# Side-chain swaps in a nanobody against a nucleotidyl transferase domain

The target was a polymerase nucleotidyl transferase domain-containing protein from Candidatus Wallbacteria, possibly just one domain of it. Its binding site combined a hydrophobic surface, an exposed strand edge and several acidic side chains.

Target sequence: MVKIKAEIKNKILKFYDLIKKEFPVEKIFIFGSYARSAEKEFSDIDVGVVLNLAAKNEIKISAKLWSLARKIDTSIEPFCIFKNDFDNHPKASVLEDIINSGIDLTPALK

Starting nanobody: QVQLVESGGGLVQAGGSLRLSCAASGSIFISLFTGWYRQAPGKQRELVAAIISARNIKYADSVKGRFTLSRDNAKNTVYLQMNSLKPEDTAVYYCNVLFGRDYWGQGTQVTVSS

Structure prediction before any mutation:
Amino acid sequence: MVKIKAEIKNKILKFYDLIKKEFPVEKIFIFGSYARSAEKEFSDIDVGVVLNLAAKNEIKISAKLWSLARKIDTSIEPFCIFKNDFDNHPKASVLEDIINSGIDLTPALK
Amino acid sequence: QVQLVESGGGLVQAGGSLRLSCAASGSIFISLFTGWYRQAPGKQRELVAAIISARNIKYADSVKGRFTLSRDNAKNTVYLQMNSLKPEDTAVYYCNVLFGRDYWGQGTQVTVSS
């Protein structure tokens, strides 16, 4: 199991606590350099946010997630994914490749 | 509403080059999570190249060193530069974008003659 630095987990926990007040968060996971333990100083934290919402308003939702992330740490880069697309993603797709490279943090936040 | 416009496919001799483009209409930022996937007749769709995190571009082993994925944020466009093309690269190439939901282009045919 790939370990995530405690400071990164704490930032994501703060972000999760903030976004769950406004969105029905189904899952939250990290991907990119921090998921591979390949981060460098000032690396961005790529955070996938799976929302149990109808697949609408992705532009407004994304803008709100970025706004909330900036309140915690400007290194957090949140990306919304609707639950239906997450659960039903096709093989050989960007979504599949992101999911396969990521670490689900949802259990650690409960 | 998002529409993906693919272009740049065609017929080329082995050893040649093509440049595929994928542009999104609307306000989404195509360059963040965009990839090219291809499907040859009788085969399953497979990864060619994809931006899978802010700083990570994944390539299929069969195209590494020959294909380069790049982006132009001002044009909201992602490019696939395909060099040293081989007949085995013949396929329909699909642009795939993740922005909340999963978006696919209609595909562009690439045919490499021997």

Nothing here was measured in a lab: all structures and binding effects were computational predictions. Numbering runs sequentially along each chain and follows no antibody scheme. Each mutant carried one swap and was compared with the template, meaning the best design up to that point.

## R55N

The binder's Arg55, in CDR2, had no consistent contact with the target. With asparagine there, the mutant was predicted to engage the target less tightly than the template did.

Asn55 only brushed target Arg36, and binder Ser53 lost contact with target Phe31. The loop may have shifted, but the contacts gave no clear explanation.

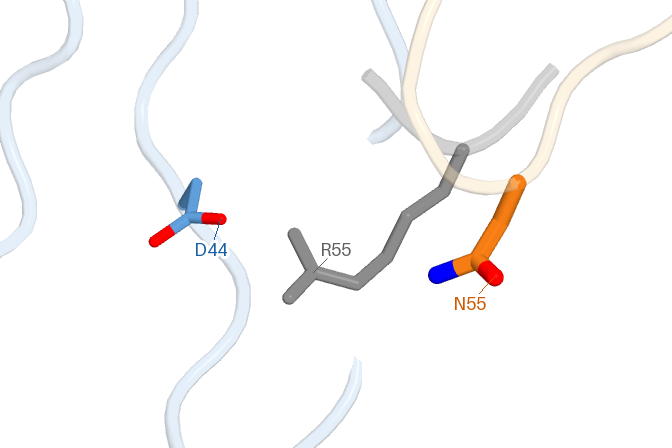
R55N near target Asp44, with the old side chain gray, the new one orange and target residues blue. Here and below, any dashes link polar atoms that lie close in one sampled model; a bond that most other predictions lack is treated as absent in the text.

## F33T

Binder Phe33, in CDR1, rested against the target's hydrophobic Phe31, Phe79 and Ile98. With threonine in its place, the modelled grip stayed about the same.

Thr33 still reached target Phe79 and Ile98. Binder Ile52 picked up target Phe31, and binder Ser53 hydrogen-bonded to target Asp46, so these neighbors may have made up for the missing ring. The template kept Phe33.

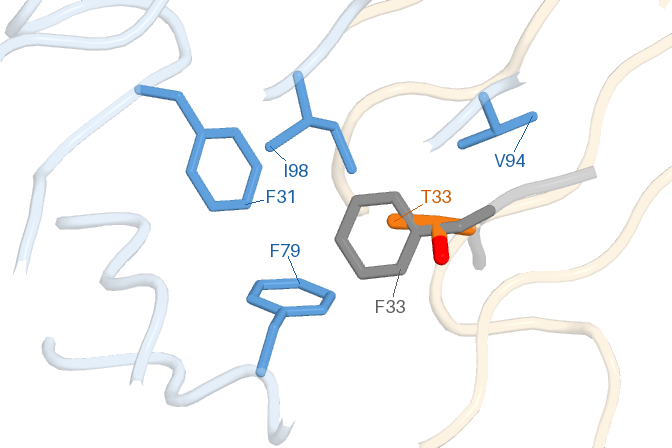
F33T with target Phe31, Phe79, Val94 and Ile98.

## S53K

Binder Ser53, in CDR2, lay against target Phe31. After a swap to lysine, predicted affinity increased, and this mutant became the template.

Lys53 formed salt bridges with target Asp44, Asp46 and Glu77 and leaned on Phe79. A long, positive side chain suits such an acidic cluster, which probably outweighed losses elsewhere, including the hydrogen bond from binder Tyr37 to target Asp97.

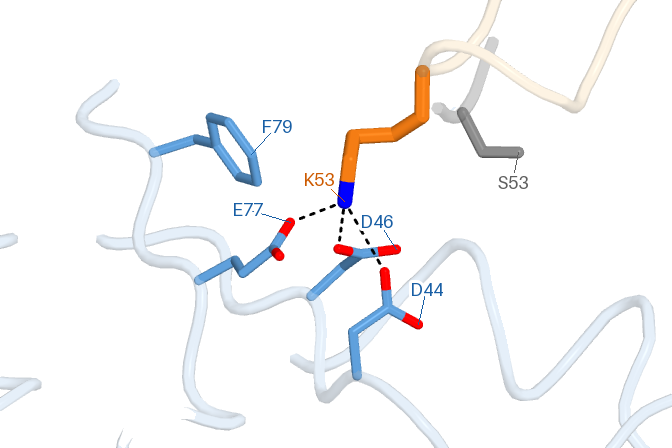
S53K with target Asp44, Asp46, Glu77 and Phe79, the old binder overlaid on the new pose.

## S27W

Binder Ser27, in CDR1, only grazed target Ile59. The computed effect of tryptophan there was strongly negative.

Trp27 did settle against Ile59, and binder Arg55 gained a salt bridge to target Glu77. However, binder Phe33 lost target Phe31, Phe79 and Ile98, with binder Leu32 partly taking over. The large ring apparently rearranged CDR1, trading central packing for a contact at the edge.

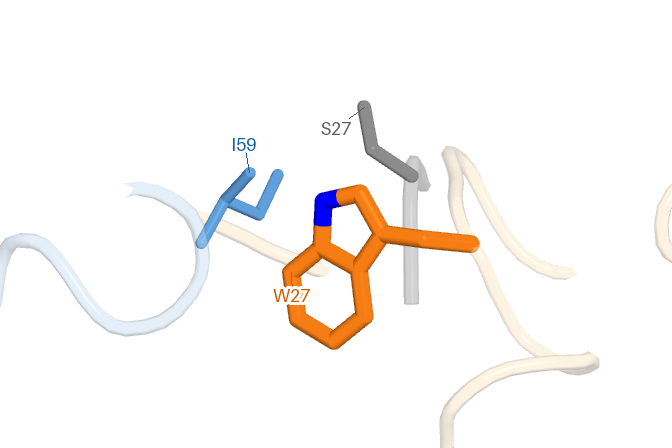
S27W beside target Ile59.

## K53N

Binder Lys53 paired with target Asp44, Asp46 and Glu77. The mutant bearing asparagine instead was predicted to bind less tightly than the template.

Asn53 hydrogen-bonded to Asp46, but the salt bridges and the contact with target Phe79 were gone. Like serine, asparagine is short and neutral, which suggested that the cluster favored charge and reach over polarity alone. Lys53 stayed.

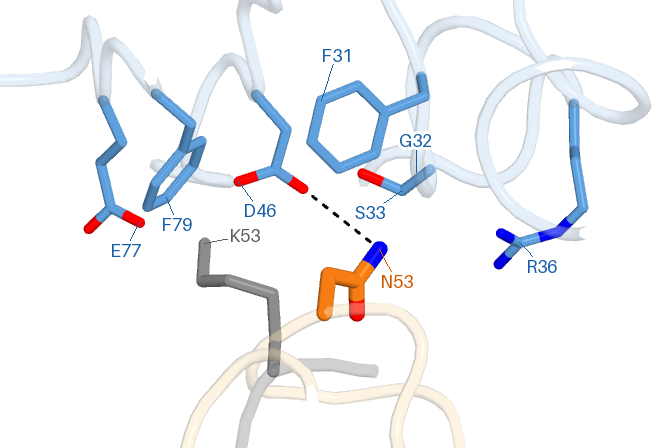
K53N with nearby target residues, including Asp46, Glu77 and Phe79.

## F99W

In CDR3, binder Phe99 sat against target Glu58 and Ile59. With tryptophan present, the binder's hold was expected to loosen greatly.

Trp99 made only glancing contact with Glu58 and no longer rested on Ile59, while binder Arg101 came away from target Asp85. The larger ring probably could not sit against this helix as phenylalanine had.

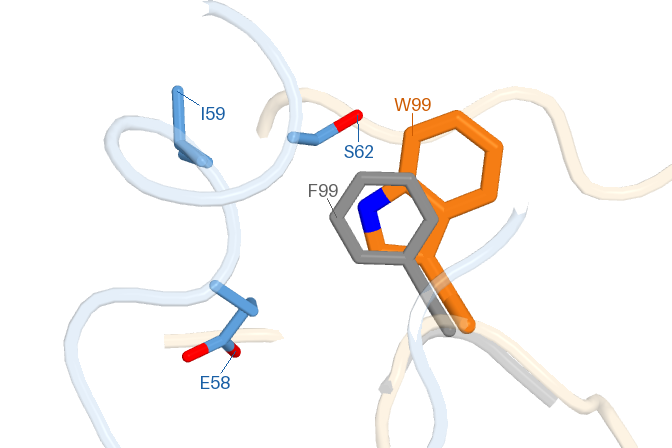
F99W with target Glu58, Ile59 and Ser62.

## R55W

Binder Arg55 still had no regular partner on the target. Following a swap to tryptophan, computed affinity was roughly maintained, and the template was unchanged.

Trp55 found no lasting partner either. Since an uncharged ring was tolerated, loss of charge alone seemed unlikely to explain the earlier asparagine result.

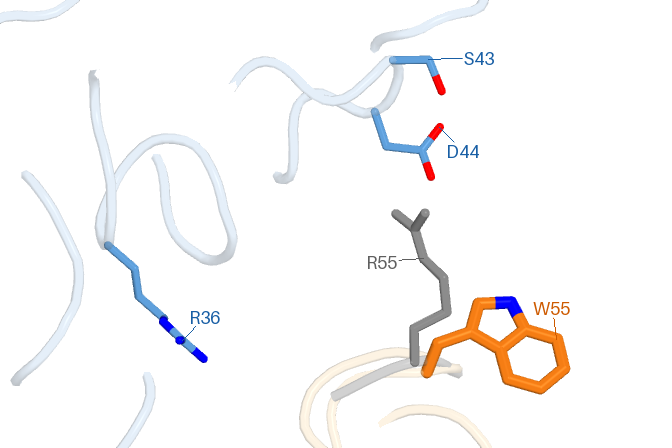
R55W near target Arg36, Ser43 and Asp44.

## I52W

In the template, binder Ile52 of CDR2 lightly touched target Val94, Asp97 and Ile98. Tryptophan had a large negative effect on predicted binding.

Trp52 lay against target Phe31 and Ile98, and no losses appeared elsewhere, so the contacts did not explain the drop. One possibility was that so much bulk fitted awkwardly next to Lys53.

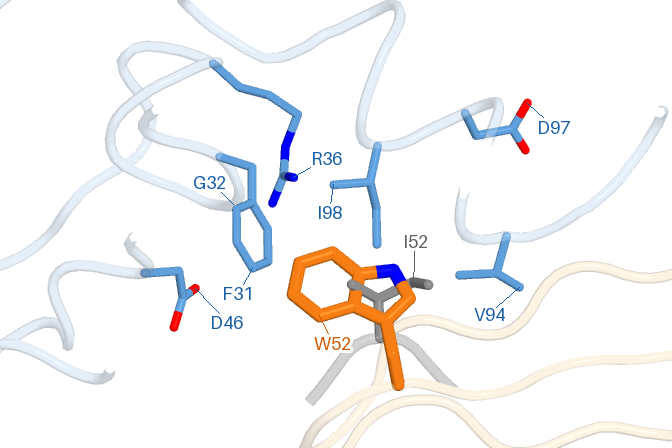
I52W with surrounding target residues, including Phe31, Val94, Asp97 and Ile98.

## D102S

Binder Asp102, in CDR3, used its backbone to hydrogen-bond to target Asp85. The serine mutant was predicted to engage the target about as tightly as the template, and was not carried forward.

Ser102 kept that bond, although binder Arg101 lost contact with target Phe82. Because the bond came from the main chain, the acidic side chain was probably dispensable.

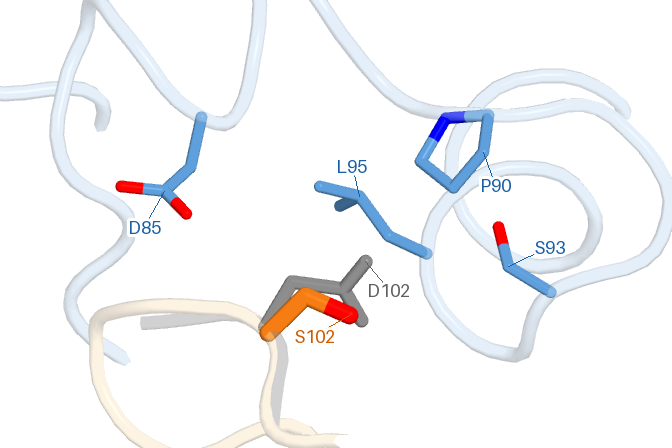
D102S with target Asp85, Pro90, Ser93 and Leu95.

## G35I

Binder Gly35, at the end of CDR1, just skimmed target Val94. With isoleucine there, the computed hold weakened drastically.

The mutant could not be placed reliably on the target, so no new contacts could be read. Glycine has no side chain, and a branched one plausibly filled the space that Val94 needed.

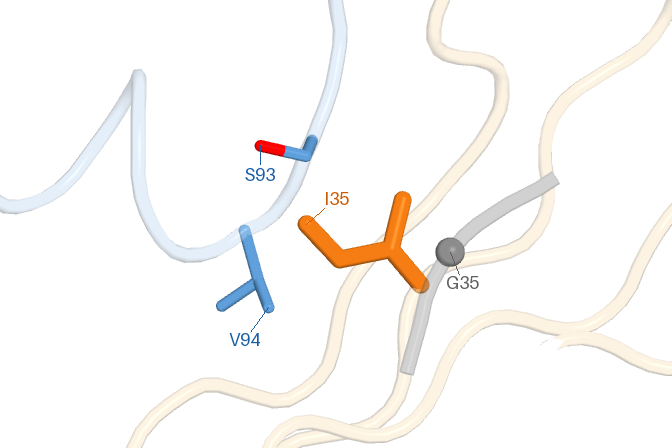
G35I near target Ser93 and Val94.

## L98K

Binder Leu98, in CDR3, nestled against target Leu95. After a swap to lysine, predicted affinity fell steeply.

No trustworthy binding arrangement emerged. The likely problem was burying a charge in hydrophobic surroundings, in contrast to position 53, where lysine had acidic partners within reach.

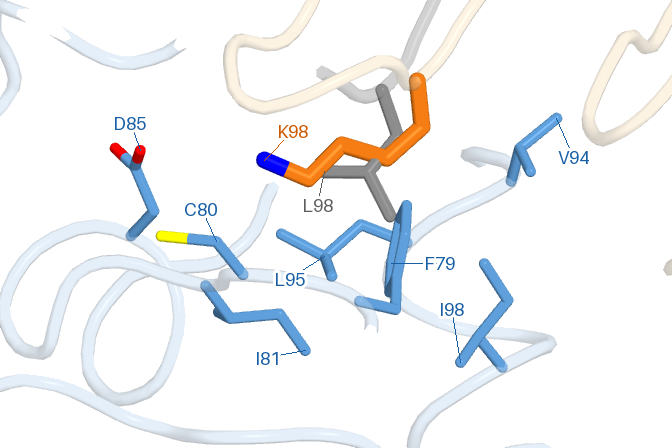
L98K with surrounding target residues, including Ile81, Val94, Leu95 and Ile98.

## R101Y

Binder Arg101, in CDR3, formed a salt bridge with target Glu58, hydrogen-bonded to the backbone of Ala55, and lay along Phe82 and Asp85. The modelled effect of tyrosine was strongly negative.

Tyr101 touched Glu58 and Phe82, but the salt bridge and hydrogen bond had disappeared. Ring packing seemed a poor substitute for arginine's charged, hydrogen-donating tip.

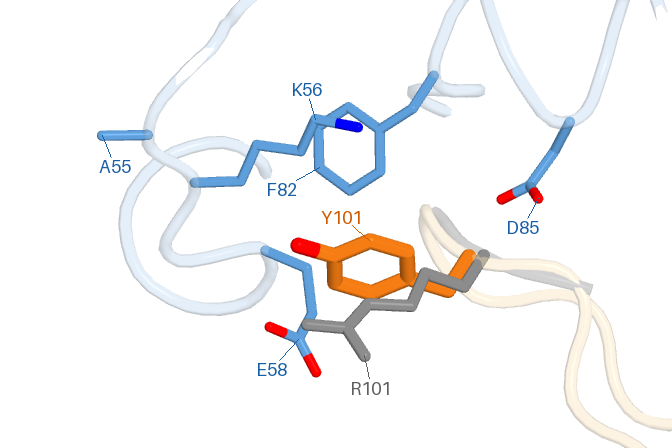
R101Y with target Ala55, Lys56, Glu58, Phe82 and Asp85.

## D102F

Binder Asp102, with its backbone bond to target Asp85, was next swapped for phenylalanine. This mutant was predicted to bind less tightly than the template.

Phe102 kept the bond and added contacts with target His89, Pro90 and Leu95. Meanwhile, binder Tyr37 lost packing with target Ala92 and Val94, and binder Arg45 lost its hydrogen bond to the backbone of target Lys91. Where small serine had been tolerated, the ring may have wedged this target loop away from the nanobody framework.

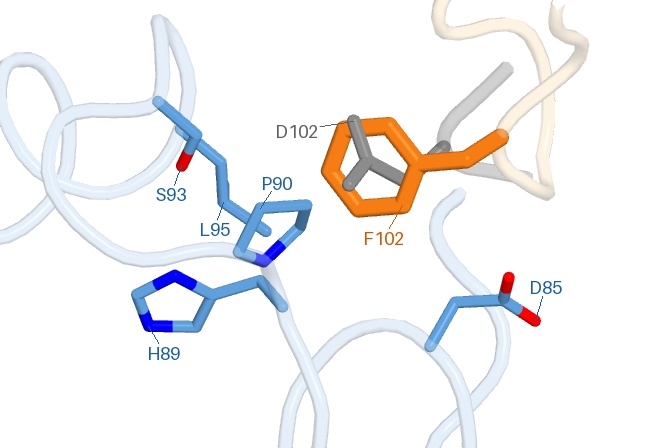
D102F with target Asp85, His89, Pro90, Ser93 and Leu95.

## F33L

Binder Phe33 by now contacted target Phe31, Phe79, Val94 and Ile98. With leucine present, the predicted hold tightened, and this mutant became the template, carrying both S53K and F33L.

Leu33 gave up Ile98 but kept the others. Binder Ile28, Ile52 and Leu98 gained packing against target Ile59, Val94 and Ile81, respectively. A smaller but still hydrophobic side chain probably let the surrounding loops settle closer.

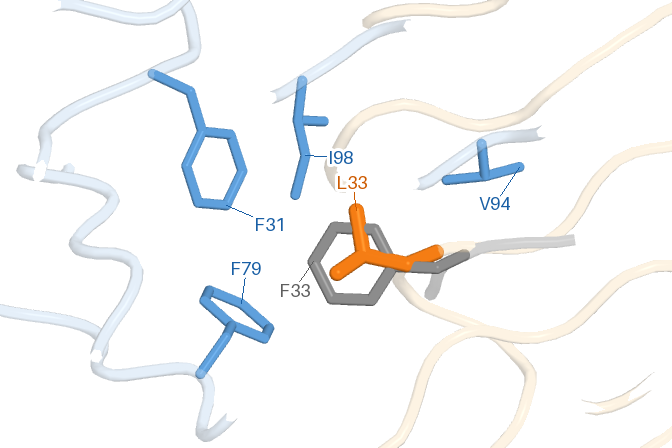
F33L with target Phe31, Phe79, Val94 and Ile98.

## N96F

Binder Asn96, at the base of CDR3, touched target Ser93 and hydrogen-bonded to the backbone of Val94. Following a swap to phenylalanine, computed affinity decreased sharply.

The prediction gave no dependable placement for this mutant. Phenylalanine's side chain cannot make that hydrogen bond, and it was probably too large for the space as well.

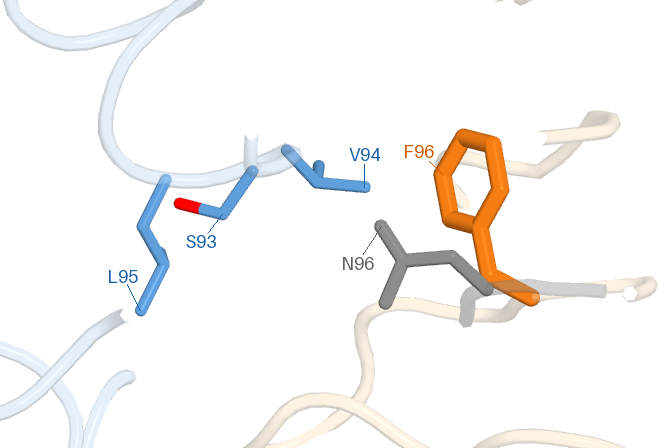
N96F with target Ser93, Val94 and Leu95.

## L33N

Binder Leu33 sat among target Phe31, Phe79 and Val94. The predicted effect of asparagine was severely negative.

Asn33 kept only Phe79, and binder Leu32, Leu98 and Phe99 also lost contacts. New salt bridges from binder Arg55 to target Asp46 and Glu77 did not make up the difference. Asparagine is close to leucine in size, so its polar amide was the likely trouble. Threonine, tolerated in an earlier template, at least offered this patch a methyl group.

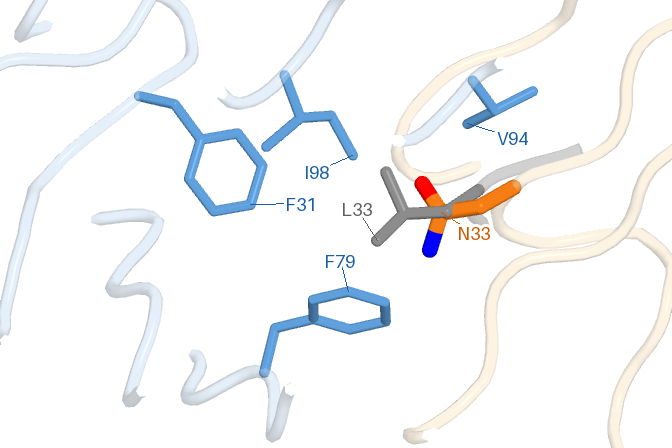
L33N with target Phe31, Phe79, Val94 and Ile98.

## F29S

Binder Phe29, in CDR1, made no persistent contact with the target. The serine mutant was expected to engage about as tightly as the template, which was kept.

Ser29 also stayed clear of the target. Binder Ile52 and Asp102 lost some packing, but the ring itself appeared to contribute little to the interface.

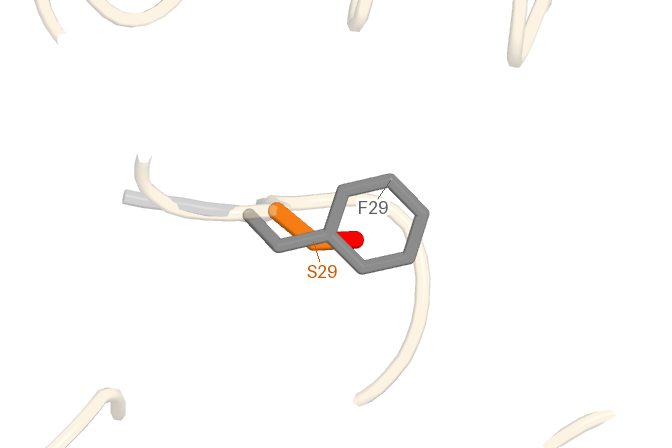
F29S, with no target residue close enough to be drawn.

## What the predictions favored

The best design overall was the starting nanobody with S53K and F33L. It was predicted to bind better than the start, with a confidently modelled interface.

Final sequence: QVQLVESGGGLVQAGGSLRLSCAASGSIFISLLTGWYRQAPGKQRELVAAIIKARNIKYADSVKGRFTLSRDNAKNTVYLQMNSLKPEDTAVYYCNVLFGRDYWGQGTQVTVSS

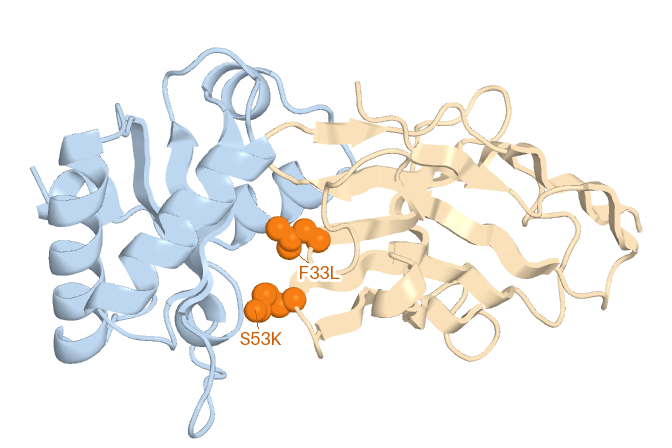
The final complex, with the target pale blue, the binder pale orange and the side chains changed from the start as orange spheres.

The predictions favored long, positive side chains facing the target's acids: Lys53 at the Asp44, Asp46 and Glu77 cluster, and Arg101 at Glu58. Hydrophobic surfaces favored nonpolar partners of the right size: Leu33 against target Phe31, Phe79 and Val94, Ile52 beside target Val94 and Ile98, Leu98 against target Ile81 and Leu95, and Phe99 against target Ile59.

Hydrogen bonds to the target's backbone completed the interface. Binder Gly100 paired with target Cys80 and Phe82, while binder Tyr37, Arg45 and Asn96 held the stretch from Lys91 to Val94. Of these, only Asn96 was swapped, and the comparison favored its small amide. The binder also did better with nearby position 35 left as glycine.

Binder positions 29 and 102 tolerated serine, and 55 tolerated tryptophan but not asparagine. The predictions argued against extra bulk at 27, 35, 52, 96, 99 and 102, against asparagine at 33 or lysine at 98, and against giving up the positive charge at 53 or 101. A large ring that gained contacts of its own could still leave the predicted interface worse as a whole.